# Mutating a nanobody against ApaG

The target is the Co2+/Mg2+ efflux protein ApaG from Phycisphaerae.

Target sequence: METEGSHNVVVEATPRFAPEHSDPKQGRWIFIYRIRIENQSEGPVRVLVRHWEIVDADGDKNIIDDEGVVGCQPRLDPGETFEYESFCALPTEWGTMEGHYMAEDRYGQPMQVQIPRMHLHP

Starting nanobody, numbered sequentially rather than by an antibody scheme: QWQLVESGGGLVQAGGSLRLSCTASGFSIRDANMGWYRQTAGNEREWVAFIGISGTANYADSVKGRFTISRDNAKNTVYLQMNSLKPEDTAVYYCAALHFLRTRPSWGQGTPVTVSS

The predicted pose of the binder on its target:
Amino acid sequence: METEGSHNVVVEATPRFAPEHSDPKQGRWIFIYRIRIENQSEGPVRVLVRHWEIVDADGDKNIIDDEGVVGCQPRLDPGETFEYESFCALPTEWGTMEGHYMAEDRYGQPMQVQIPRMHLHP
Amino acid sequence: QWQLVESGGGLVQAGGSLRLSCTASGFSIRDANMGWYRQTAGNEREWVAFIGISGTANYADSVKGRFTISRDNAKNTVYLQMNSLKPEDTAVYYCAALHFLRTRPSWGQGTPVTVSS
Repeated sequence: METEGSHNVVVEATPRFAPEHSDPKQGRWIFIYRIRIENQSEGPVRVLVRHWEIVDADGDKNIIDDEGVVGCQPRLDPGETFEYESFCALPTEWGTMEGHYMAEDRYGQPMQVQIPRMHLHP
Repeated sequence: QWQLVESGGGLVQAGGSLRLSCTASGFSIRDANMGWYRQTAGNEREWVAFIGISGTANYADSVKGRFTISRDNAKNTVYLQMNSLKPEDTAVYYCAALHFLRTRPSWGQGTPVTVSS
């Protein structure tokens, strides 16, 4: 479990290798990760966009920019949490994921919430 | 080809209940995160509920305590149980799948729900 945060919004990220969904012979290593976002700030926060940087064992970088968090834009009041699972497919057996969410406060002011680096390995 | 087909929508009185179903074909939902979304005329599609591969469920504030999302991987179907319905729940409800093998969600065509006061 890795922990990171910005503006008192804390993100935990917990990866695991998923051999049941992987096919190493075809160059596919699947990792499932659980994200927990907790708003420890004093005002509501709405998570809008996620940005991931994925680096495989060959050093190749892939960028993901998605609206919402797996298709949703949760609004978290102070003390609320949002948890979800997602996955990452690597062409190598190990790599890293890191990134951030773009969110906004109650006034619509943008804020960047860091996501901890995940080390992906079997 | 991959398809999602929603069913179970209709007209219901406020305070009533409906159960929506979404059946996938062409892929297994065991390999996908699944969600329900809704849309009213002139507005953007709104997230309602989401269920991960392991069964962890999340809900929009407006439906917490009233709606329950569940999945039955053997039937390749995801459900939305909607209780204590309110007129503001009136919308077209869409099922979505985010599968390991795709970078974009797959969407159903939607099922309309009307809650009368």

All structures here are computed models, and the binding outcomes are predicted from them, not measured.

## Design 1

What happens when the starting nanobody takes Asn33Gly in CDR1?

Prediction: Predicted affinity falls sharply. Asn33 hydrogen-bonds to the backbone of target Glu85, whereas the glycine variant cannot be placed reliably on the target. Losing the side chain and loosening the loop may both contribute. The starting design stays.

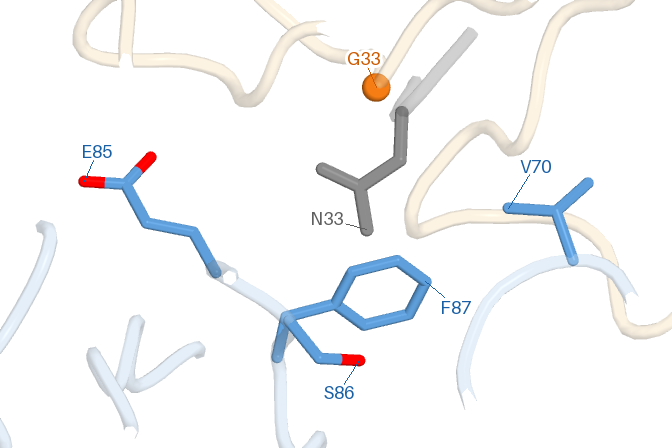
Asn33Gly, with the old side chain in gray, the new in orange, and target Val70, Glu85, Ser86 and Phe87 in blue. The close-ups each come from a single predicted structure, whose polar contacts are dashed; some don't hold up in repeat predictions, and the text doesn't count them.

## Design 2

How does the starting design respond to Gly52Arg in CDR2?

Prediction: There is a large fall in predicted affinity, and the mutation is dropped. Gly52 only grazes target Glu85, and with arginine the model finds no convincing binding arrangement. There may be too little room for a long side chain, even one attracted to glutamate.

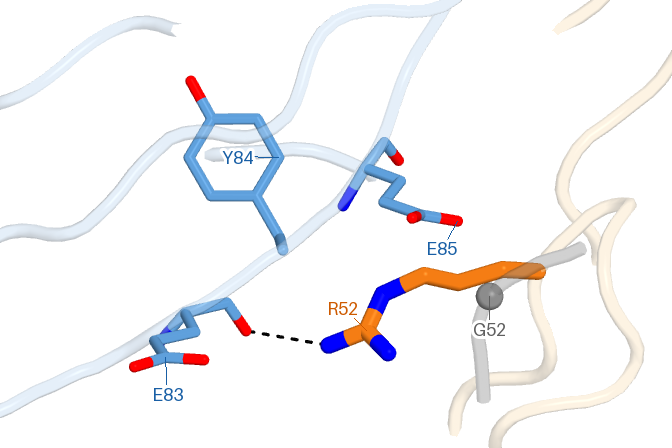
Gly52Arg beside target Glu83, Tyr84 and Glu85.

## Design 3

What does Phe100Trp in CDR3 do to the starting design?

Prediction: Predicted affinity falls, so the start remains the best design so far. Phe100 rests against target His21, Ile30, Ile32 and Phe87. Tryptophan's larger ring may overfill this mostly hydrophobic patch, though its complex is too uncertain to show contacts.

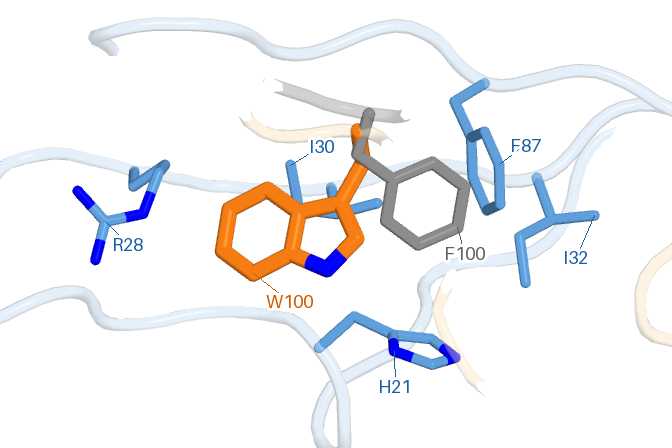
Phe100Trp among target His21, Arg28, Ile30, Ile32 and Phe87.

## Design 4

How does Arg30Phe in CDR1 compare with the start?

Prediction: Predicted affinity rises, and Arg30Phe is carried forward. Arginine hardly reaches target His21, while phenylalanine lies against both Glu20 and His21. A flat ring probably covers this target loop better than a flexible, charged chain. Among other shifts, binder Asn33 trades its hydrogen bond for contact with target Phe87.

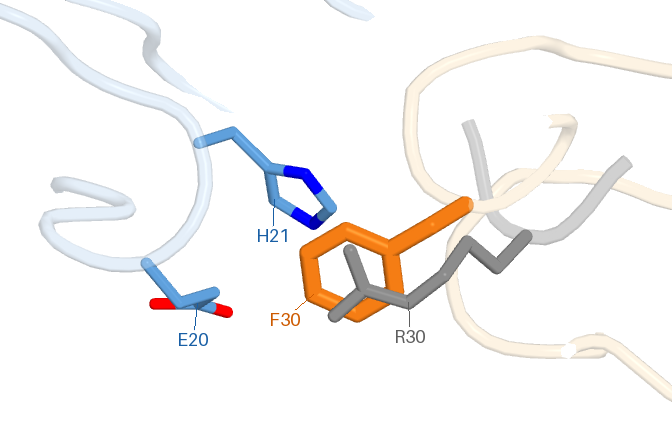
Arg30Phe next to target Glu20 and His21.

## Design 5

What follows from adding Ile53Phe in CDR2 to the best design so far?

Prediction: Predicted affinity is about the same, and Ile53 stays. Isoleucine contacts target His21 and Phe87. Phenylalanine keeps Phe87, exchanges His21 for Ile32 and makes a backbone hydrogen bond to target Glu85. Elsewhere, binder Thr56 bonds to target Arg34, but binder Asp61 nears the like-charged target Glu80, so gains and losses may cancel.

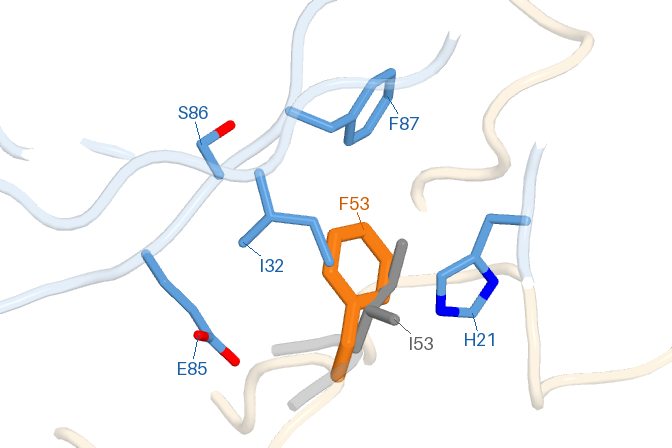
Ile53Phe with target His21, Ile32, Glu85 and Phe87.

## Design 6

How does design 4 fare with Asn33Ile?

Prediction: The mutation raises predicted affinity and joins Arg30Phe in the best design so far. Asn33 touches target Phe87, while isoleucine covers Ser86 as well. A branched hydrophobic side chain plausibly suits the aromatic surface better than an amide. Binder Phe50 also gains contact with target Phe82 and Tyr84, although some contacts elsewhere are lost.

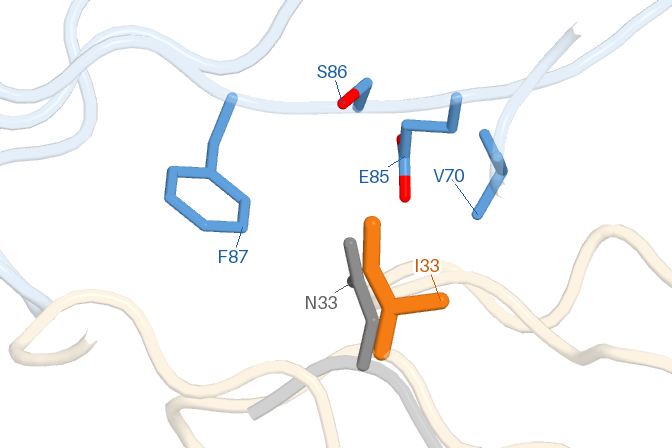
Asn33Ile near target Val70, Glu85, Ser86 and Phe87.

## Design 7

What is the combined effect of Phe30Leu/Ile33Leu/Ile53Tyr on design 6?

Prediction: Predicted affinity falls steeply, and none is kept. Leu30 loses target Glu20 and only brushes His21. Leu33 gives up target Phe87 and merely skims Glu85 and Ser86. Tyr53 leaves target His21 for Ser86 and Phe87, retaining Ile32. Looser CDR1 packing may explain the fall, but the mutations' effects cannot be separated here.

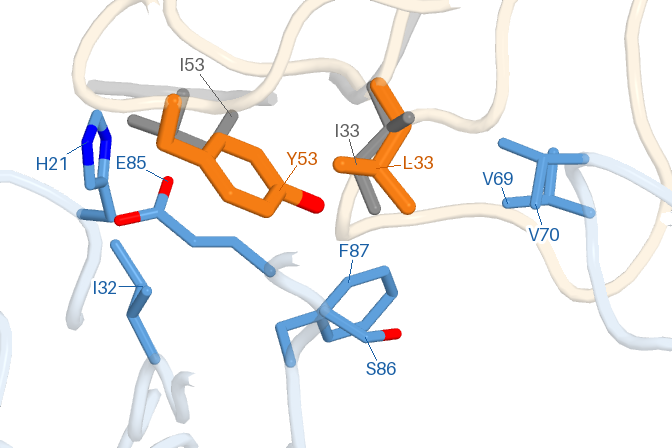
Ile33Leu/Ile53Tyr with target His21, Ile32, Glu85, Ser86 and Phe87.

## Design 8

Does Phe30Tyr alter the outcome for design 6?

Prediction: Predicted affinity holds roughly steady, and Phe30 is retained. Tyrosine still lies against target His21 but lacks phenylalanine's contact with Glu20. This suggests that the ring against histidine is the important part.

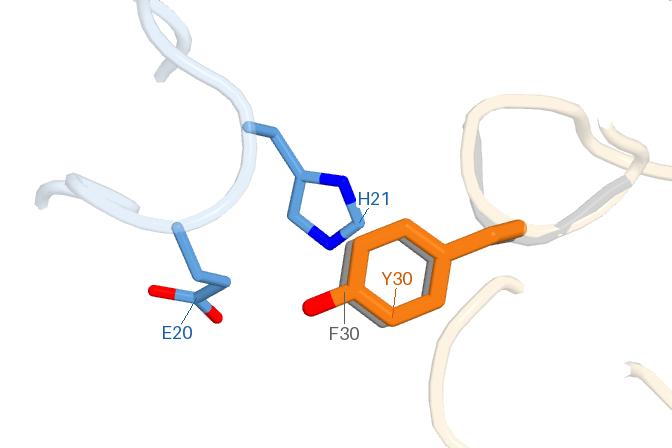
Phe30Tyr beside target Glu20 and His21.

## Design 9

Where does Phe30Arg/Ile33Val/Phe100Val stand against design 6?

Prediction: Together they lower predicted affinity and are set aside. Arg30 touches target His21 and hydrogen-bonds to the Glu20 backbone in place of the ring's packing. Val33 keeps target Phe87 but loses Ser86, and Val100 keeps target Ile30 and Phe87 but loses His21. Design 4 makes the loss of Phe30 a suspect, though this design cannot assign blame.

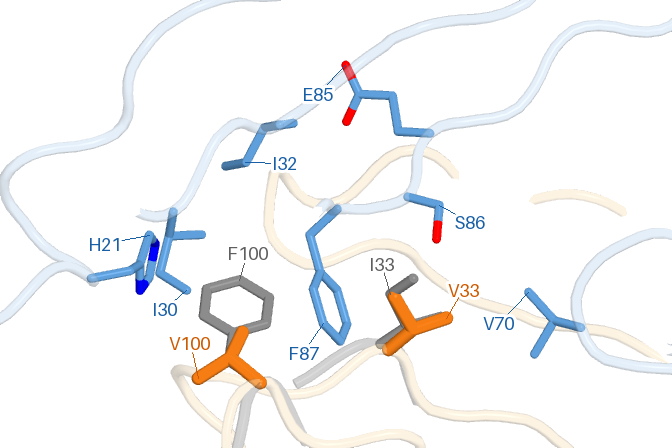
Ile33Val/Phe100Val near target His21, Ile30, Ser86 and Phe87.

## Design 10

What if design 6 takes Phe30Asn?

Prediction: A fall in predicted affinity follows, so Phe30 stays. The ring spans target Glu20 and His21, while asparagine makes only glancing contact with His21. The small polar amide seems unable to replace that surface.

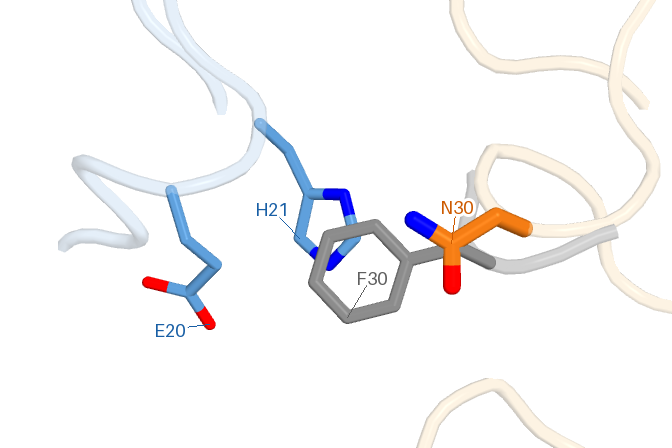
Phe30Asn with target Glu20 and His21.

## Design 11

How does Ser54Lys in CDR2 affect design 6?

Prediction: Predicted affinity falls, and serine is kept. Ser54 hydrogen-bonds to target Glu85 through both backbone and hydroxyl. Lysine preserves the backbone bond and forms a salt bridge with target Glu20, but loses the side-chain bond and approaches the positive target Arg16. Those costs apparently outweigh the new charge pair.

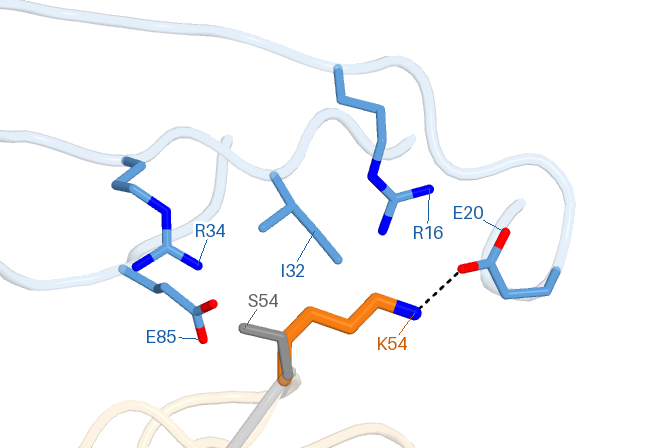
Ser54Lys among target Arg16, Glu20, Arg34 and Glu85.

## Design 12

What does Phe100Val do to design 6 on its own?

Prediction: Predicted affinity rises, and the best design so far now carries Arg30Phe/Asn33Ile/Phe100Val. Valine retains target Ile30 and Phe87 while losing His21, so contacts alone do not explain the gain. Taken with the tryptophan result, it suggests that a compact side chain fits more comfortably. The fall in design 9 therefore probably arises from its other mutations.

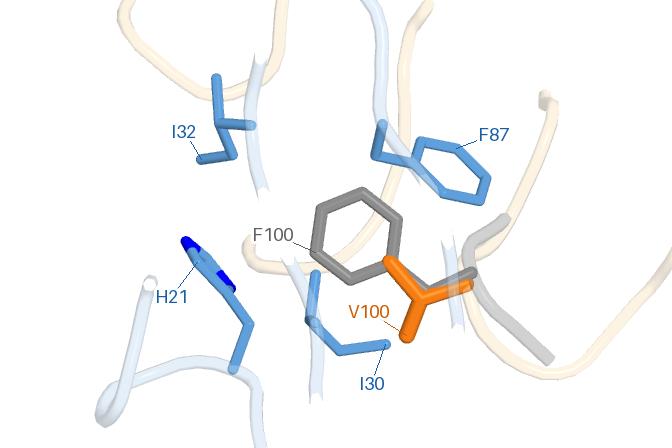
Phe100Val beside target His21, Ile30, Ile32 and Phe87.

## Design 13

How does design 12 respond to Phe30Leu?

Prediction: Predicted affinity falls a long way, and the mutation is discarded. Unlike phenylalanine, leucine misses target Glu20 and scarcely meets His21. Hydrophobicity alone seems insufficient: of the alternatives tried here, only aromatic tyrosine matches phenylalanine.

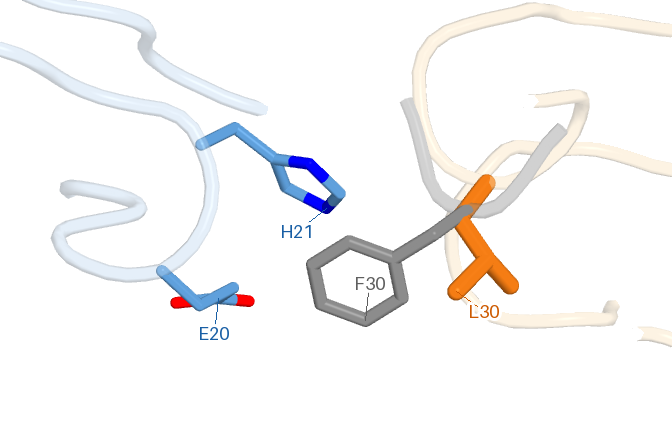
Phe30Leu next to target Glu20 and His21.

## Design 14

What comes of placing Leu98Asn in CDR3 of design 12?

Prediction: Little changes in predicted affinity, and Leu98 stays. Leucine leans on target Phe87, while asparagine only skirts Val70 and Phe87. That packing apparently contributes little.

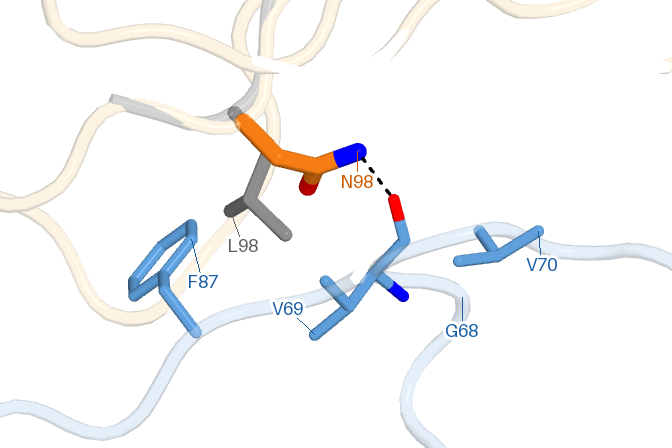
Leu98Asn near target Gly68, Val69, Val70 and Phe87.

## Design 15

And what does Leu98Val do in the same background?

Prediction: Predicted affinity is essentially level, leaving design 12 in place. Valine touches target Phe87 just as leucine does. With a polar and a smaller hydrophobic replacement both accepted, this position looks tolerant.

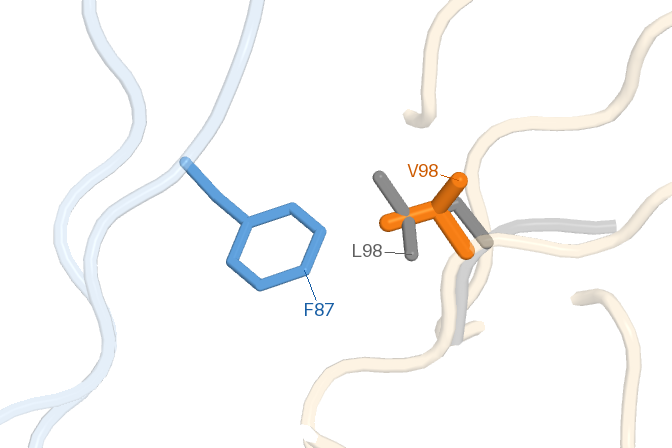
Leu98Val beside target Phe87.

## Design 16

How does Phe50Trp/Ile53Val/Asn58Phe, all in CDR2, compare with design 12?

Prediction: The set brings a large fall in predicted affinity and is dropped. Trp50 keeps target Val70 but loses Tyr84. Val53 loses target Ile32 and its backbone bond to Glu85. Phe58 touches target Glu83 but gives up asparagine's bond to that residue's backbone and its contact with Phe82.

Binder Ser54 also loses its hydrogen bonds to target Arg16 and Glu85. New salt bridges, from binder Glu44 to target Arg46 and binder Arg104 to target Asp66, seem unable to offset this disruption of CDR2.

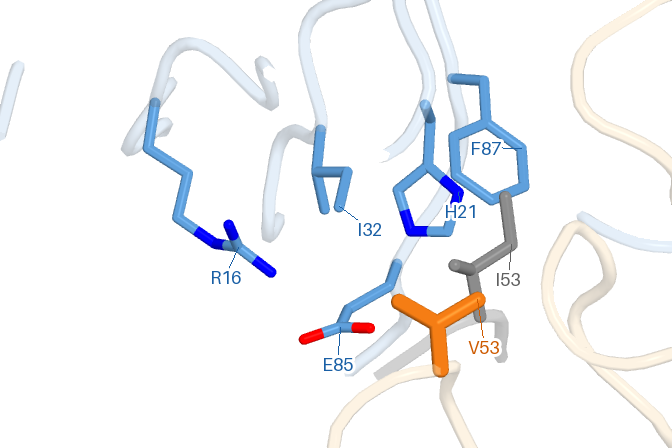
Ile53Val with target Arg16, His21, Ile32, Glu85 and Phe87.

## Design 17

What happens to design 12 with Phe50Ile/Asn58Leu/His99Val?

Prediction: Predicted affinity falls sharply, and design 12 stands. Ile50 holds target Val70 but loses Tyr84, while Leu58 holds target Phe82 but loses the bond to the Glu83 backbone. Binder position 99 is only marginally in touch with target Phe87 either way. Design 16 shares both losses, which implicates Phe50 and Asn58 without isolating either.

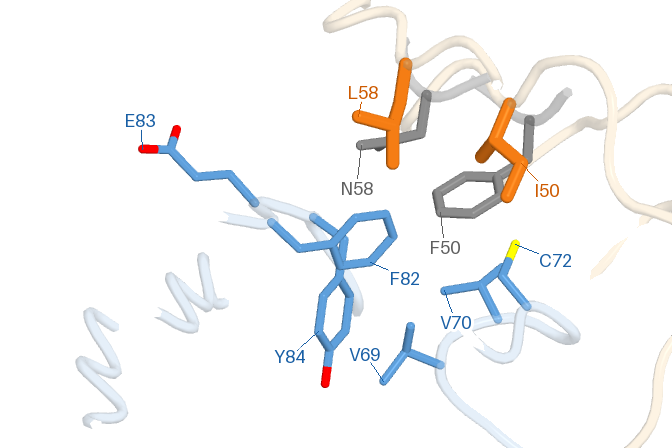
Phe50Ile/Asn58Leu near target Val70, Phe82, Glu83 and Tyr84.

## Design 18

How does design 12 fare with Ile33Asn/Ser54Val/Val100Phe?

Prediction: Predicted affinity falls heavily, so none is adopted. Asn33 stays against target Phe87 and replaces packing with a hydrogen bond at Ser86. Val54 keeps its backbone bond to target Glu85 but lacks serine's hydroxyl bonds to Arg16 and Glu85. Phe100 regains target His21, while binder Phe50 loses target Tyr84. Two of the mutations undo earlier gains, so the cost of Ser54Val itself is unknown.

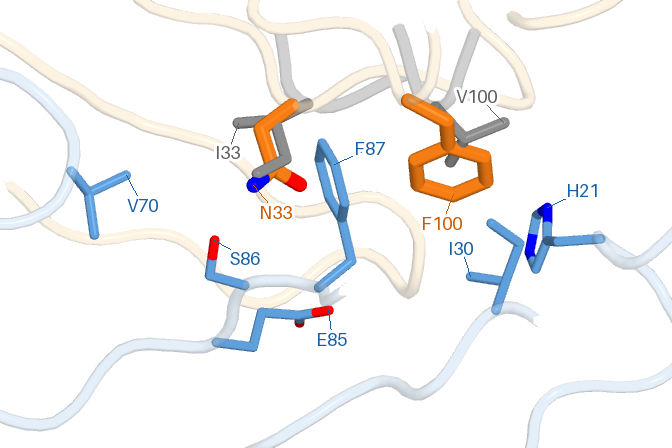
Ile33Asn/Val100Phe with target His21, Ile30, Ser86 and Phe87.

## Design 19

What is the effect of Ile53Phe/Thr56Leu/Leu98Asp on design 12?

Prediction: Predicted affinity rises, and all three are carried forward. Thr56 hydrogen-bonds to target Arg34, whereas leucine lies across Arg34, Glu83, Tyr84 and Glu85. Binder Ser54 switches a hydrogen bond from target Arg16 to Arg34. Phe53 preserves isoleucine's contacts, and Asp98 still touches target Phe87.

Even charged side chains offer nonpolar stems to pack against, so Leu56 is a plausible contributor, especially as earlier single mutations at binder positions 53 and 98 are neutral. No design isolates it, however, and the gain belongs to the set.

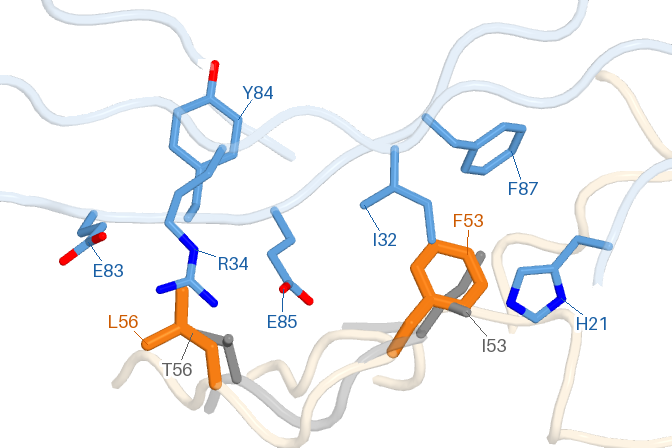
Ile53Phe/Thr56Leu among target His21, Ile32, Arg34, Glu83, Tyr84, Glu85 and Phe87.

## The resulting nanobody

Design 19 is the best overall, with predicted affinity far above the start and a confidently modeled interface. It carries Arg30Phe/Asn33Ile/Ile53Phe/Thr56Leu/Leu98Asp/Phe100Val.

Final sequence: QWQLVESGGGLVQAGGSLRLSCTASGFSIFDAIMGWYRQTAGNEREWVAFIGFSGLANYADSVKGRFTISRDNAKNTVYLQMNSLKPEDTAVYYCAADHVLRTRPSWGQGTPVTVSS

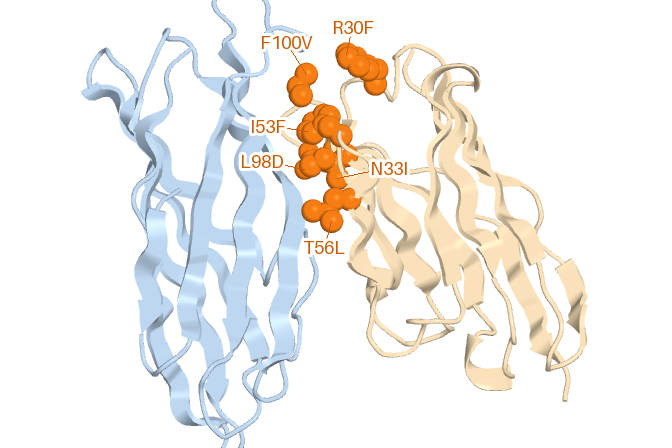
The final complex, with the target in pale blue, the binder in pale orange and side chains that differ from the start as orange spheres.

## What ApaG wants from a binder

The predictions favor well-fitted hydrophobic side chains around a hydrogen-bonded stretch of the target strand from Phe82 to Phe87. Single mutations support an aromatic ring at binder position 30 against target His21, isoleucine at 33 against target Ser86 and Phe87, and compact valine at 100 against target Ile30 and Phe87.

In CDR2, they favor keeping Gly52 and Ser54, whose hydroxyl bonds to target Glu85. Combined mutations give less direct support to binder Phe50, Leu56 and Asn58, which lie along the same target strand. Binder position 53 accepts isoleucine or phenylalanine, and 98 tolerates varied chemistry. Binder Asp31 and framework Tyr37, Trp47 and Lys64 also meet the target, but their importance is untested.

The predictions argue against a nonaromatic residue at binder position 30, glycine at 33, long positive side chains at 52 or 54, a bulky ring at 100, and replacing Phe50 and Asn58 together. An added salt bridge is no assurance of higher predicted affinity when it comes at the cost of hydrogen bonds to the target strand.